Mutating a minibinder against a DUF2780 domain-containing protein

The target is a DUF2780 domain-containing protein from Campylobacterales.

Target sequence: MRSLTLAALLLLSSNAGAFDFGSMMQNVAPVANAVAPVADEKLLSNPLIKNLTTTLGVTPTQAIGGTAAILNDTKAKMSPADFMALTKQVPQAGTLLAAAPAGMLKLGGVGSQFSFLGMDPSMVTKFSPLVLEYLQSGATPGMDKILSAAFAQ

Starting minibinder sequence: SEELRRRLARLVRELIRYVKEKGLADEEHKEFIEEAEEYLDKIEKHGVSNLARVLFDLASIAQFLMKYGKKKEAQ

Nothing here has been assayed: all structures and effects on binding are computed predictions.

1. For this binder, p.Ala59Leu is predicted to hinder binding. Ala59, in the binder's third helix, rests against target Ala32, and the leucine variant cannot be placed on the target with confidence. The spot probably has room for a methyl group but little more, so the starting sequence remains the working design.

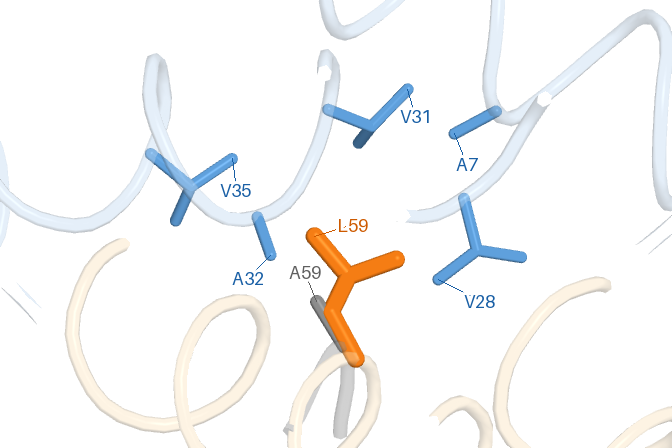
Close-up of p.Ala59Leu, with the old side chain in gray, the new one in orange and target residues including Val31, Ala32 and Val35 in blue. In every panel, a dashed line is a polar contact in that particular model; the text goes by what most predictions agree on, which may be fewer bonds.

2. With p.Phe64Met, the binder is expected to bind far more weakly than the working design. Phe64, also in the third helix, lies against target Phe116, whereas the variant has no reliable bound arrangement. Methionine is hydrophobic but flexible, and may be a poor substitute for a flat ring meeting another ring. Phe64 stays.

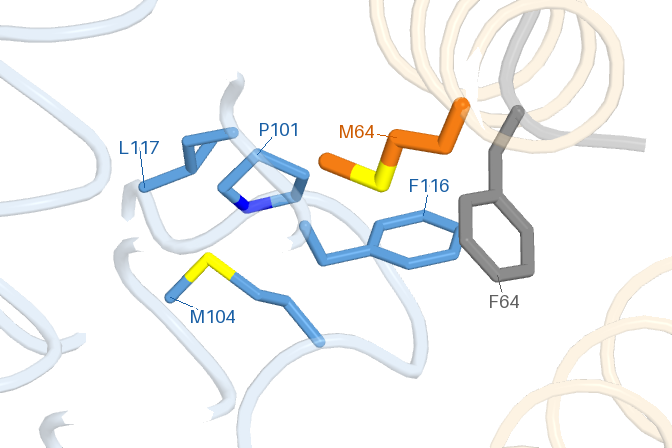
The p.Phe64Met site with target Pro101, Met104, Phe116 and Leu117.

3. The p.Ser60Thr variant is predicted to bind about as tightly as the working design. Serine and threonine at this third-helix position both touch target Phe116, and the added methyl group finds no new partner. The mutation is not carried forward.

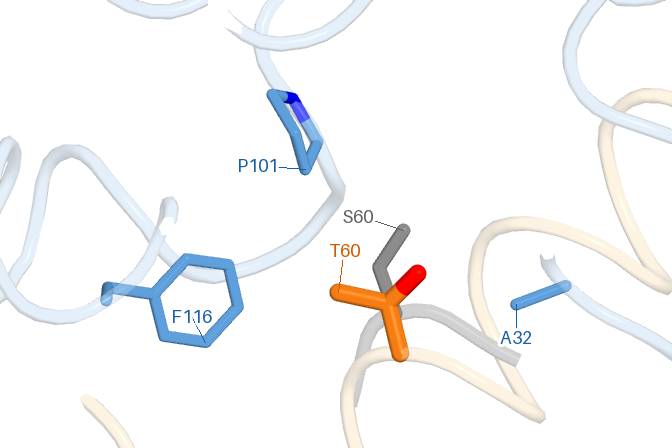
Mutation p.Ser60Thr beside target Ala32, Pro101 and Phe116.

4. In terms of computed binding, p.Phe64Arg is a large step backward. The binder gives up the ring that meets target Phe116, and its position on the target becomes uncertain. Burying a charged group against this nonpolar surface is probably costly, and the mutation is dropped.

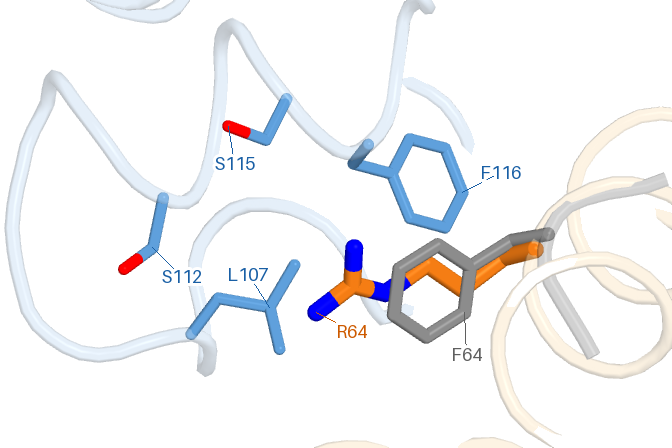
The p.Phe64Arg variant laid onto the earlier design's pose, with target Leu107, Ser112, Ser115 and Phe116.

5. Under p.Phe32Leu, the modelled interface becomes much weaker. Phe32, in the binder's second helix, nestles against target Gly103, Leu107 and Phe116. The variant yields no dependable structure of the complex, but leucine may be too small to span that patch. Phe32 is retained.

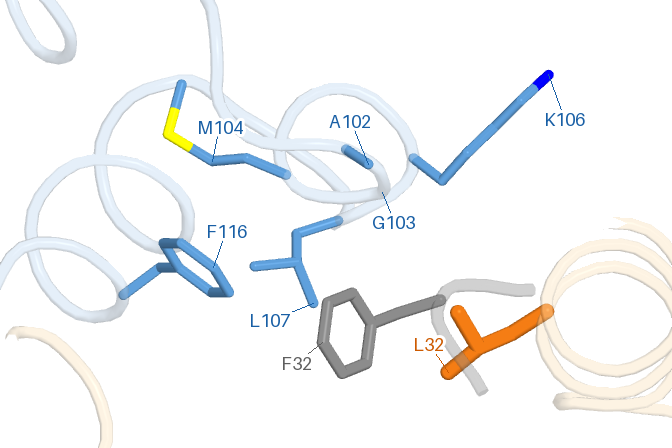
The p.Phe32Leu variant overlaid on the earlier pose, near target Gly103, Leu107 and Phe116.

6. For this binder, p.Glu28Thr is predicted to be roughly binding-neutral. Glu28, in a binder loop, hydrogen-bonds to target Ser112, while the shorter threonine only grazes target Gly108. That hydrogen bond seems to add little, perhaps because water competes for it. The working design is unchanged.

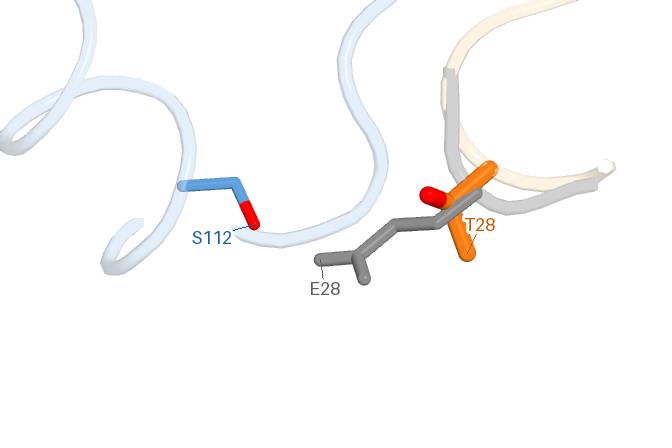
Mutation p.Glu28Thr shown with target Ser112.

7. With p.Phe32Val, predicted binding falls far below that of the working design. The ring that covers target Gly103, Leu107 and Phe116 is gone again, and no clear binding mode emerges. Together with round 5, this suggests that hydrophobic character alone is insufficient here, and valine is set aside.

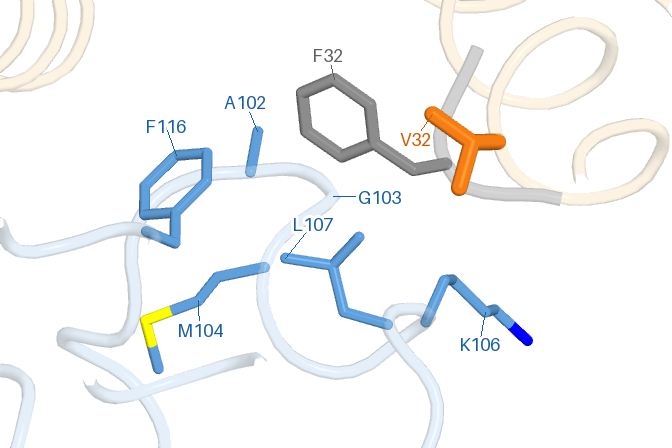
The p.Phe32Val variant superimposed on the earlier pose, with target Gly103, Leu107 and Phe116.

8. The p.Lys67Arg variant is predicted to bind far more tightly than the working design. Lys67, in the binder's third helix, leans on target Met25. Arginine preserves that contact and adds a hydrogen bond to the backbone of target Phe116. Its guanidinium group is a good donor to backbone carbonyls, and probably helps by tying the binder to separate stretches of the target at once. This variant becomes the working design.

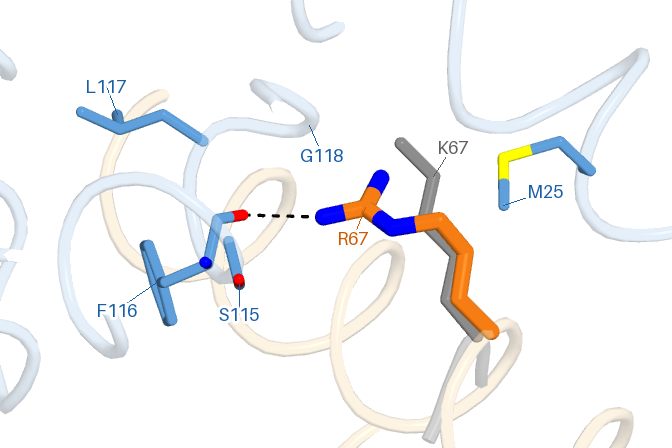
Mutation p.Lys67Arg with target Met25 and the stretch from Ser115 to Gly118.

9. For modelled binding, p.Arg53Ile is a major setback. Arg53, early in the binder's third helix, hydrogen-bonds to the backbone of target Ala98 and Ala100 and lies against Ala99. The variant cannot be positioned reliably, plausibly because an isoleucine side chain has no donors for those bonds. Arg53 stays.

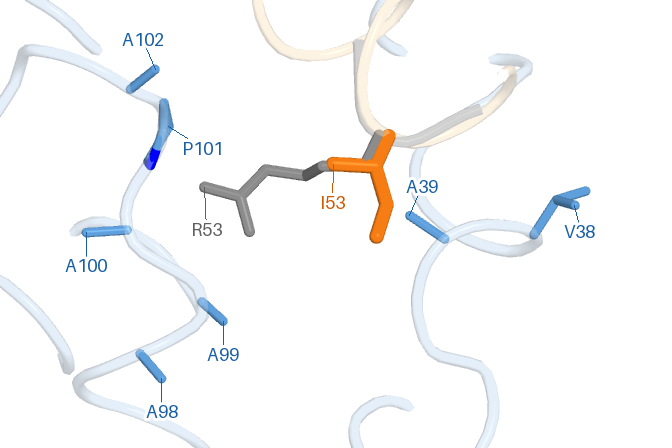
The p.Arg53Ile site with target Val38, Ala39 and Ala98 through Ala102.

10. Under p.Tyr18Leu, the interface is expected to weaken greatly. Tyr18, in the binder's first helix, meets target Phe19 and Phe21, while the variant's contacts cannot be read with confidence. Leucine probably fits this aromatic cluster less well, and the working design keeps tyrosine.

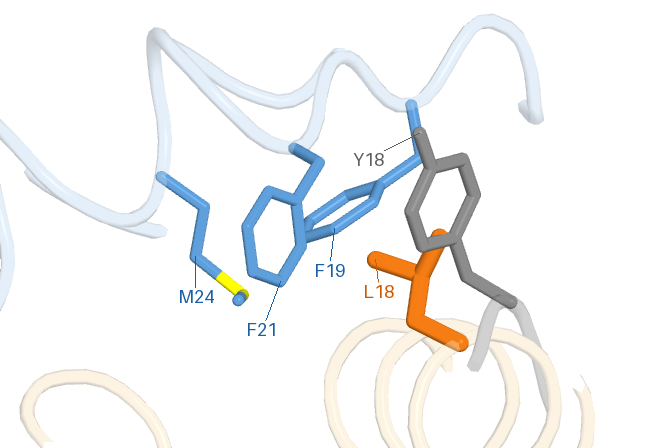
Mutation p.Tyr18Leu next to target Phe19, Phe21 and Met24.

11. For this binder, p.Phe64Val is predicted to hinder binding severely. No trustworthy complex results, and the short, branched valine is unlikely to reach target Phe116 as phenylalanine does. As in rounds 2 and 4, loss of the aromatic ring is the likely cause. The mutation is discarded.

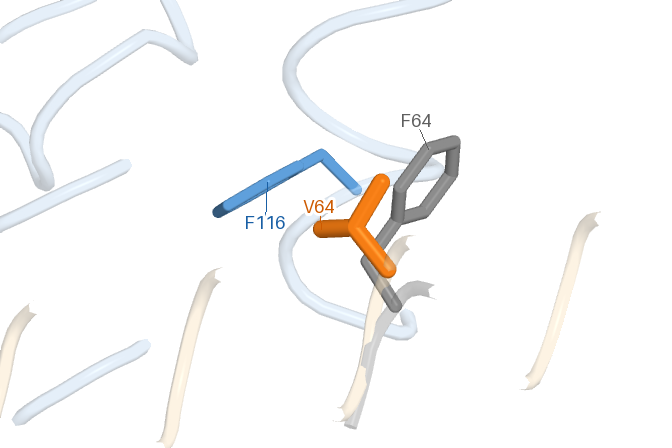
The p.Phe64Val variant placed on the earlier design's pose, with target Phe116.

12. With p.Ala52Trp + p.Arg53Leu, computed binding is far weaker than for the working design. In the binder's third helix, Ala52 only brushes target Val35 and Val38, while Arg53 bonds to the backbone of target Ala98 and Ala100. How the variant would sit is unclear. Tryptophan may crowd the site and leucine cannot replace arginine's bonds, but their effects are not separable here. Neither is kept.

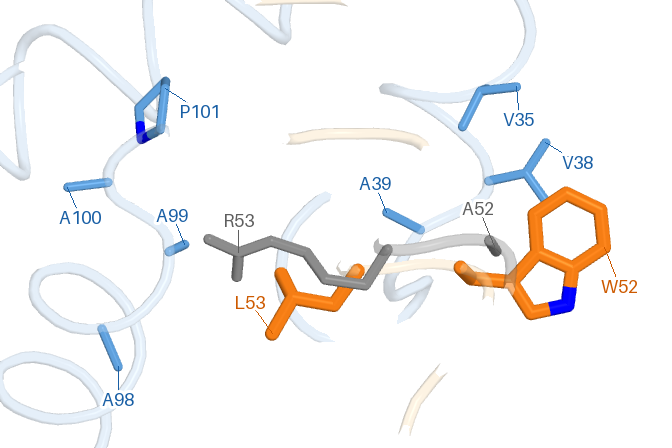
Mutations p.Ala52Trp + p.Arg53Leu with target Val35, Val38 and Ala98 through Pro101.

13. The p.Leu8Phe + p.Arg53Ala variant is predicted to bind much less tightly than the working design. Leu8, in the binder's first helix, contacts target Val28, and Arg53 holds the target backbone around Ala99. The variant has no well-defined placement. Losing arginine could explain this, although the bulkier phenylalanine may contribute, and both mutations are left behind.

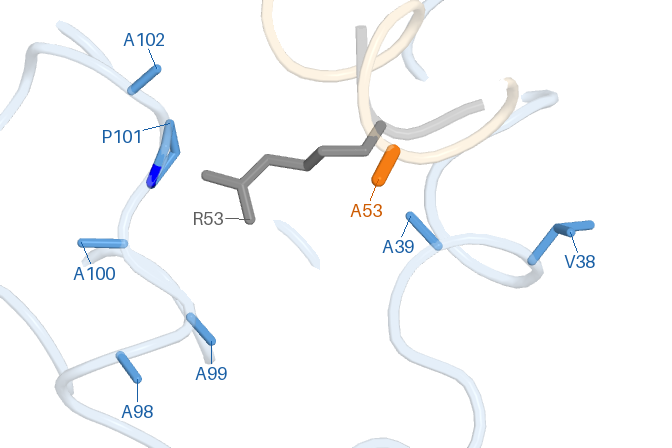
The p.Arg53Ala mutation with target Val38, Ala39 and Ala98 through Ala102.

14. In terms of predicted binding, p.Arg53Met is a long step back from the working design. Methionine resembles arginine's nonpolar stem but cannot donate side-chain hydrogen bonds to target Ala98 and Ala100, and the bound arrangement is again uncertain. This points to arginine's charged tip as the important part, and Arg53 remains.

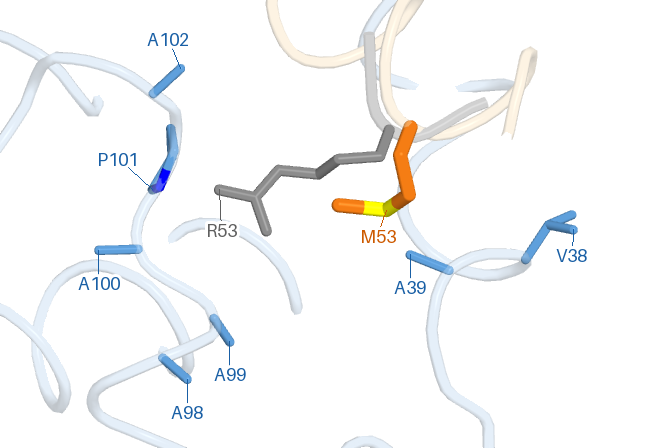
Mutation p.Arg53Met beside target Ala98, Ala99 and Ala100.

15. Under p.Met66Ile, the modelled interface becomes stronger. Met66, in the binder's third helix, touches target Phe21, Met24, Met25 and Val28, and isoleucine keeps all but Val28. Elsewhere, binder Phe32 gains contact with target Lys106, while binder Arg53 forms a salt bridge with target Asp40 and trades its backbone bond from Ala98 to Ala99. The stiffer, branched side chain may let the binder settle more snugly overall. The mutation joins the working design.

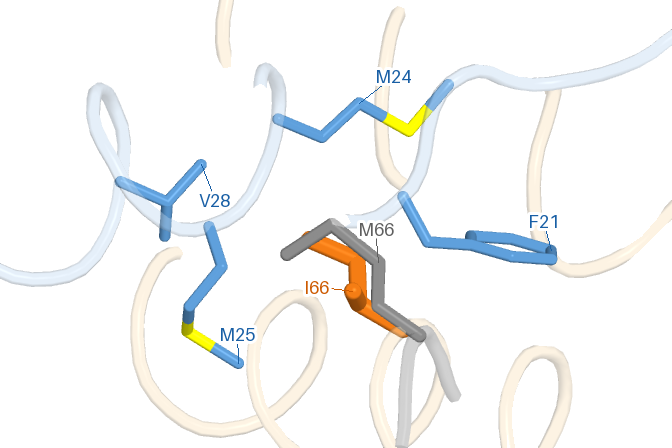
Mutation p.Met66Ile among target Phe21, Met24, Met25 and Val28.

16. For this binder, p.Arg10Tyr + p.Glu73Asp is expected to leave binding about the same. Position 10, in the binder's first helix, makes no lasting target contact as either residue. At position 73, near the end of the third helix, both acids touch target Phe21. The unchanged contacts fit the outcome, and neither mutation is adopted.

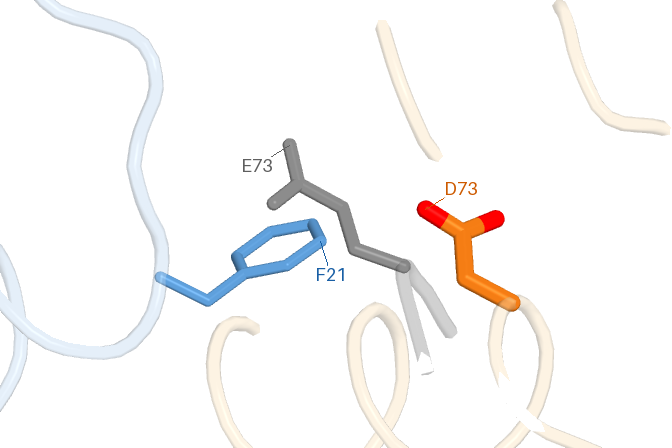
The p.Glu73Asp mutation with target Phe21.

17. With p.Glu73Gln, the binder is predicted to bind more strongly than the working design. Glutamine lies against target Phe21 just as glutamate does. Binder Arg67 also gains a hydrogen bond to the backbone of target Ser115, while binder Arg7 loses contact with target Leu10. The local contact does not explain the gain, though a neutral amide may suit an aromatic neighbour better than an acid. Gln73 is carried forward.

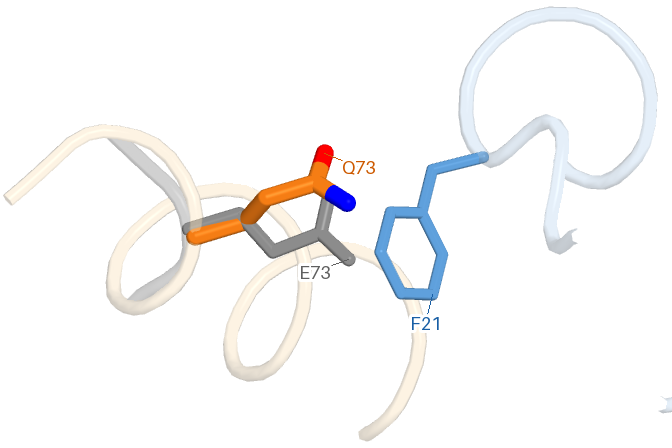
Mutation p.Glu73Gln alongside target Phe21.

18. The p.Ser60Met + p.Phe64Tyr variant is predicted to bind more tightly than the working design. Binder Ser60 touches only target Phe116, whereas methionine also reaches Thr61 and Pro101. Tyr64 preserves the ring contacts that Phe64 makes with target Leu107 and Phe116, and binder Glu3 picks up target Leu9. Methionine may fill space that serine leaves empty, but neither mutation is tested alone, so the credit belongs to the pair. Both are kept.

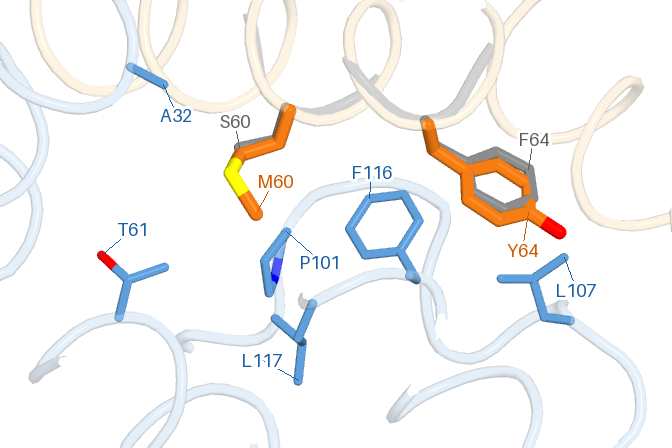
Mutations p.Ser60Met + p.Phe64Tyr with target Thr61, Pro101, Leu107 and Phe116.

The best design of the series carries p.Ser60Met + p.Phe64Tyr + p.Met66Ile + p.Lys67Arg + p.Glu73Gln. Its predicted binding is far better than that of the start, and its interface is modelled with confidence.

Final sequence: SEELRRRLARLVRELIRYVKEKGLADEEHKEFIEEAEEYLDKIEKHGVSNLARVLFDLAMIAQYLIRYGKKKQAQ

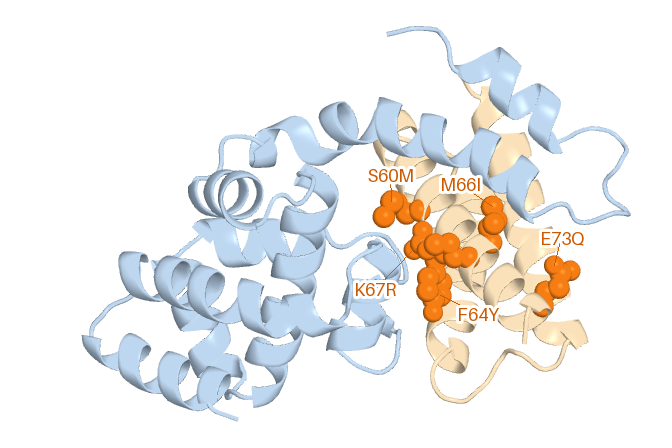
The whole final complex, with the target in pale blue, the binder in pale orange and the side chains that differ from the start as orange spheres.

Against this target, the predictions favor a binder that covers hydrophobic patches with rings and reaches the backbone with arginines. Binder positions 32 and 64 do best with aromatic side chains against target Leu107 and Phe116, as does position 18 against target Phe19 and Phe21. Arginine is favored at binder position 53, for target Asp40 and the backbone of Ala99 and Ala100, and at position 67, for the backbone of target Ser115 and Phe116.

Around these anchors, the predictions prefer isoleucine at binder position 66, neutral glutamine at 73, and methionine at 60 when paired with tyrosine at 64. Binder positions 10 and 28 appear tolerant of the few changes tried. The changes to avoid are replacing the rings at 18, 32 or 64 with nonaromatic side chains, putting a nonpolar residue at 53, and enlarging Ala59 to leucine.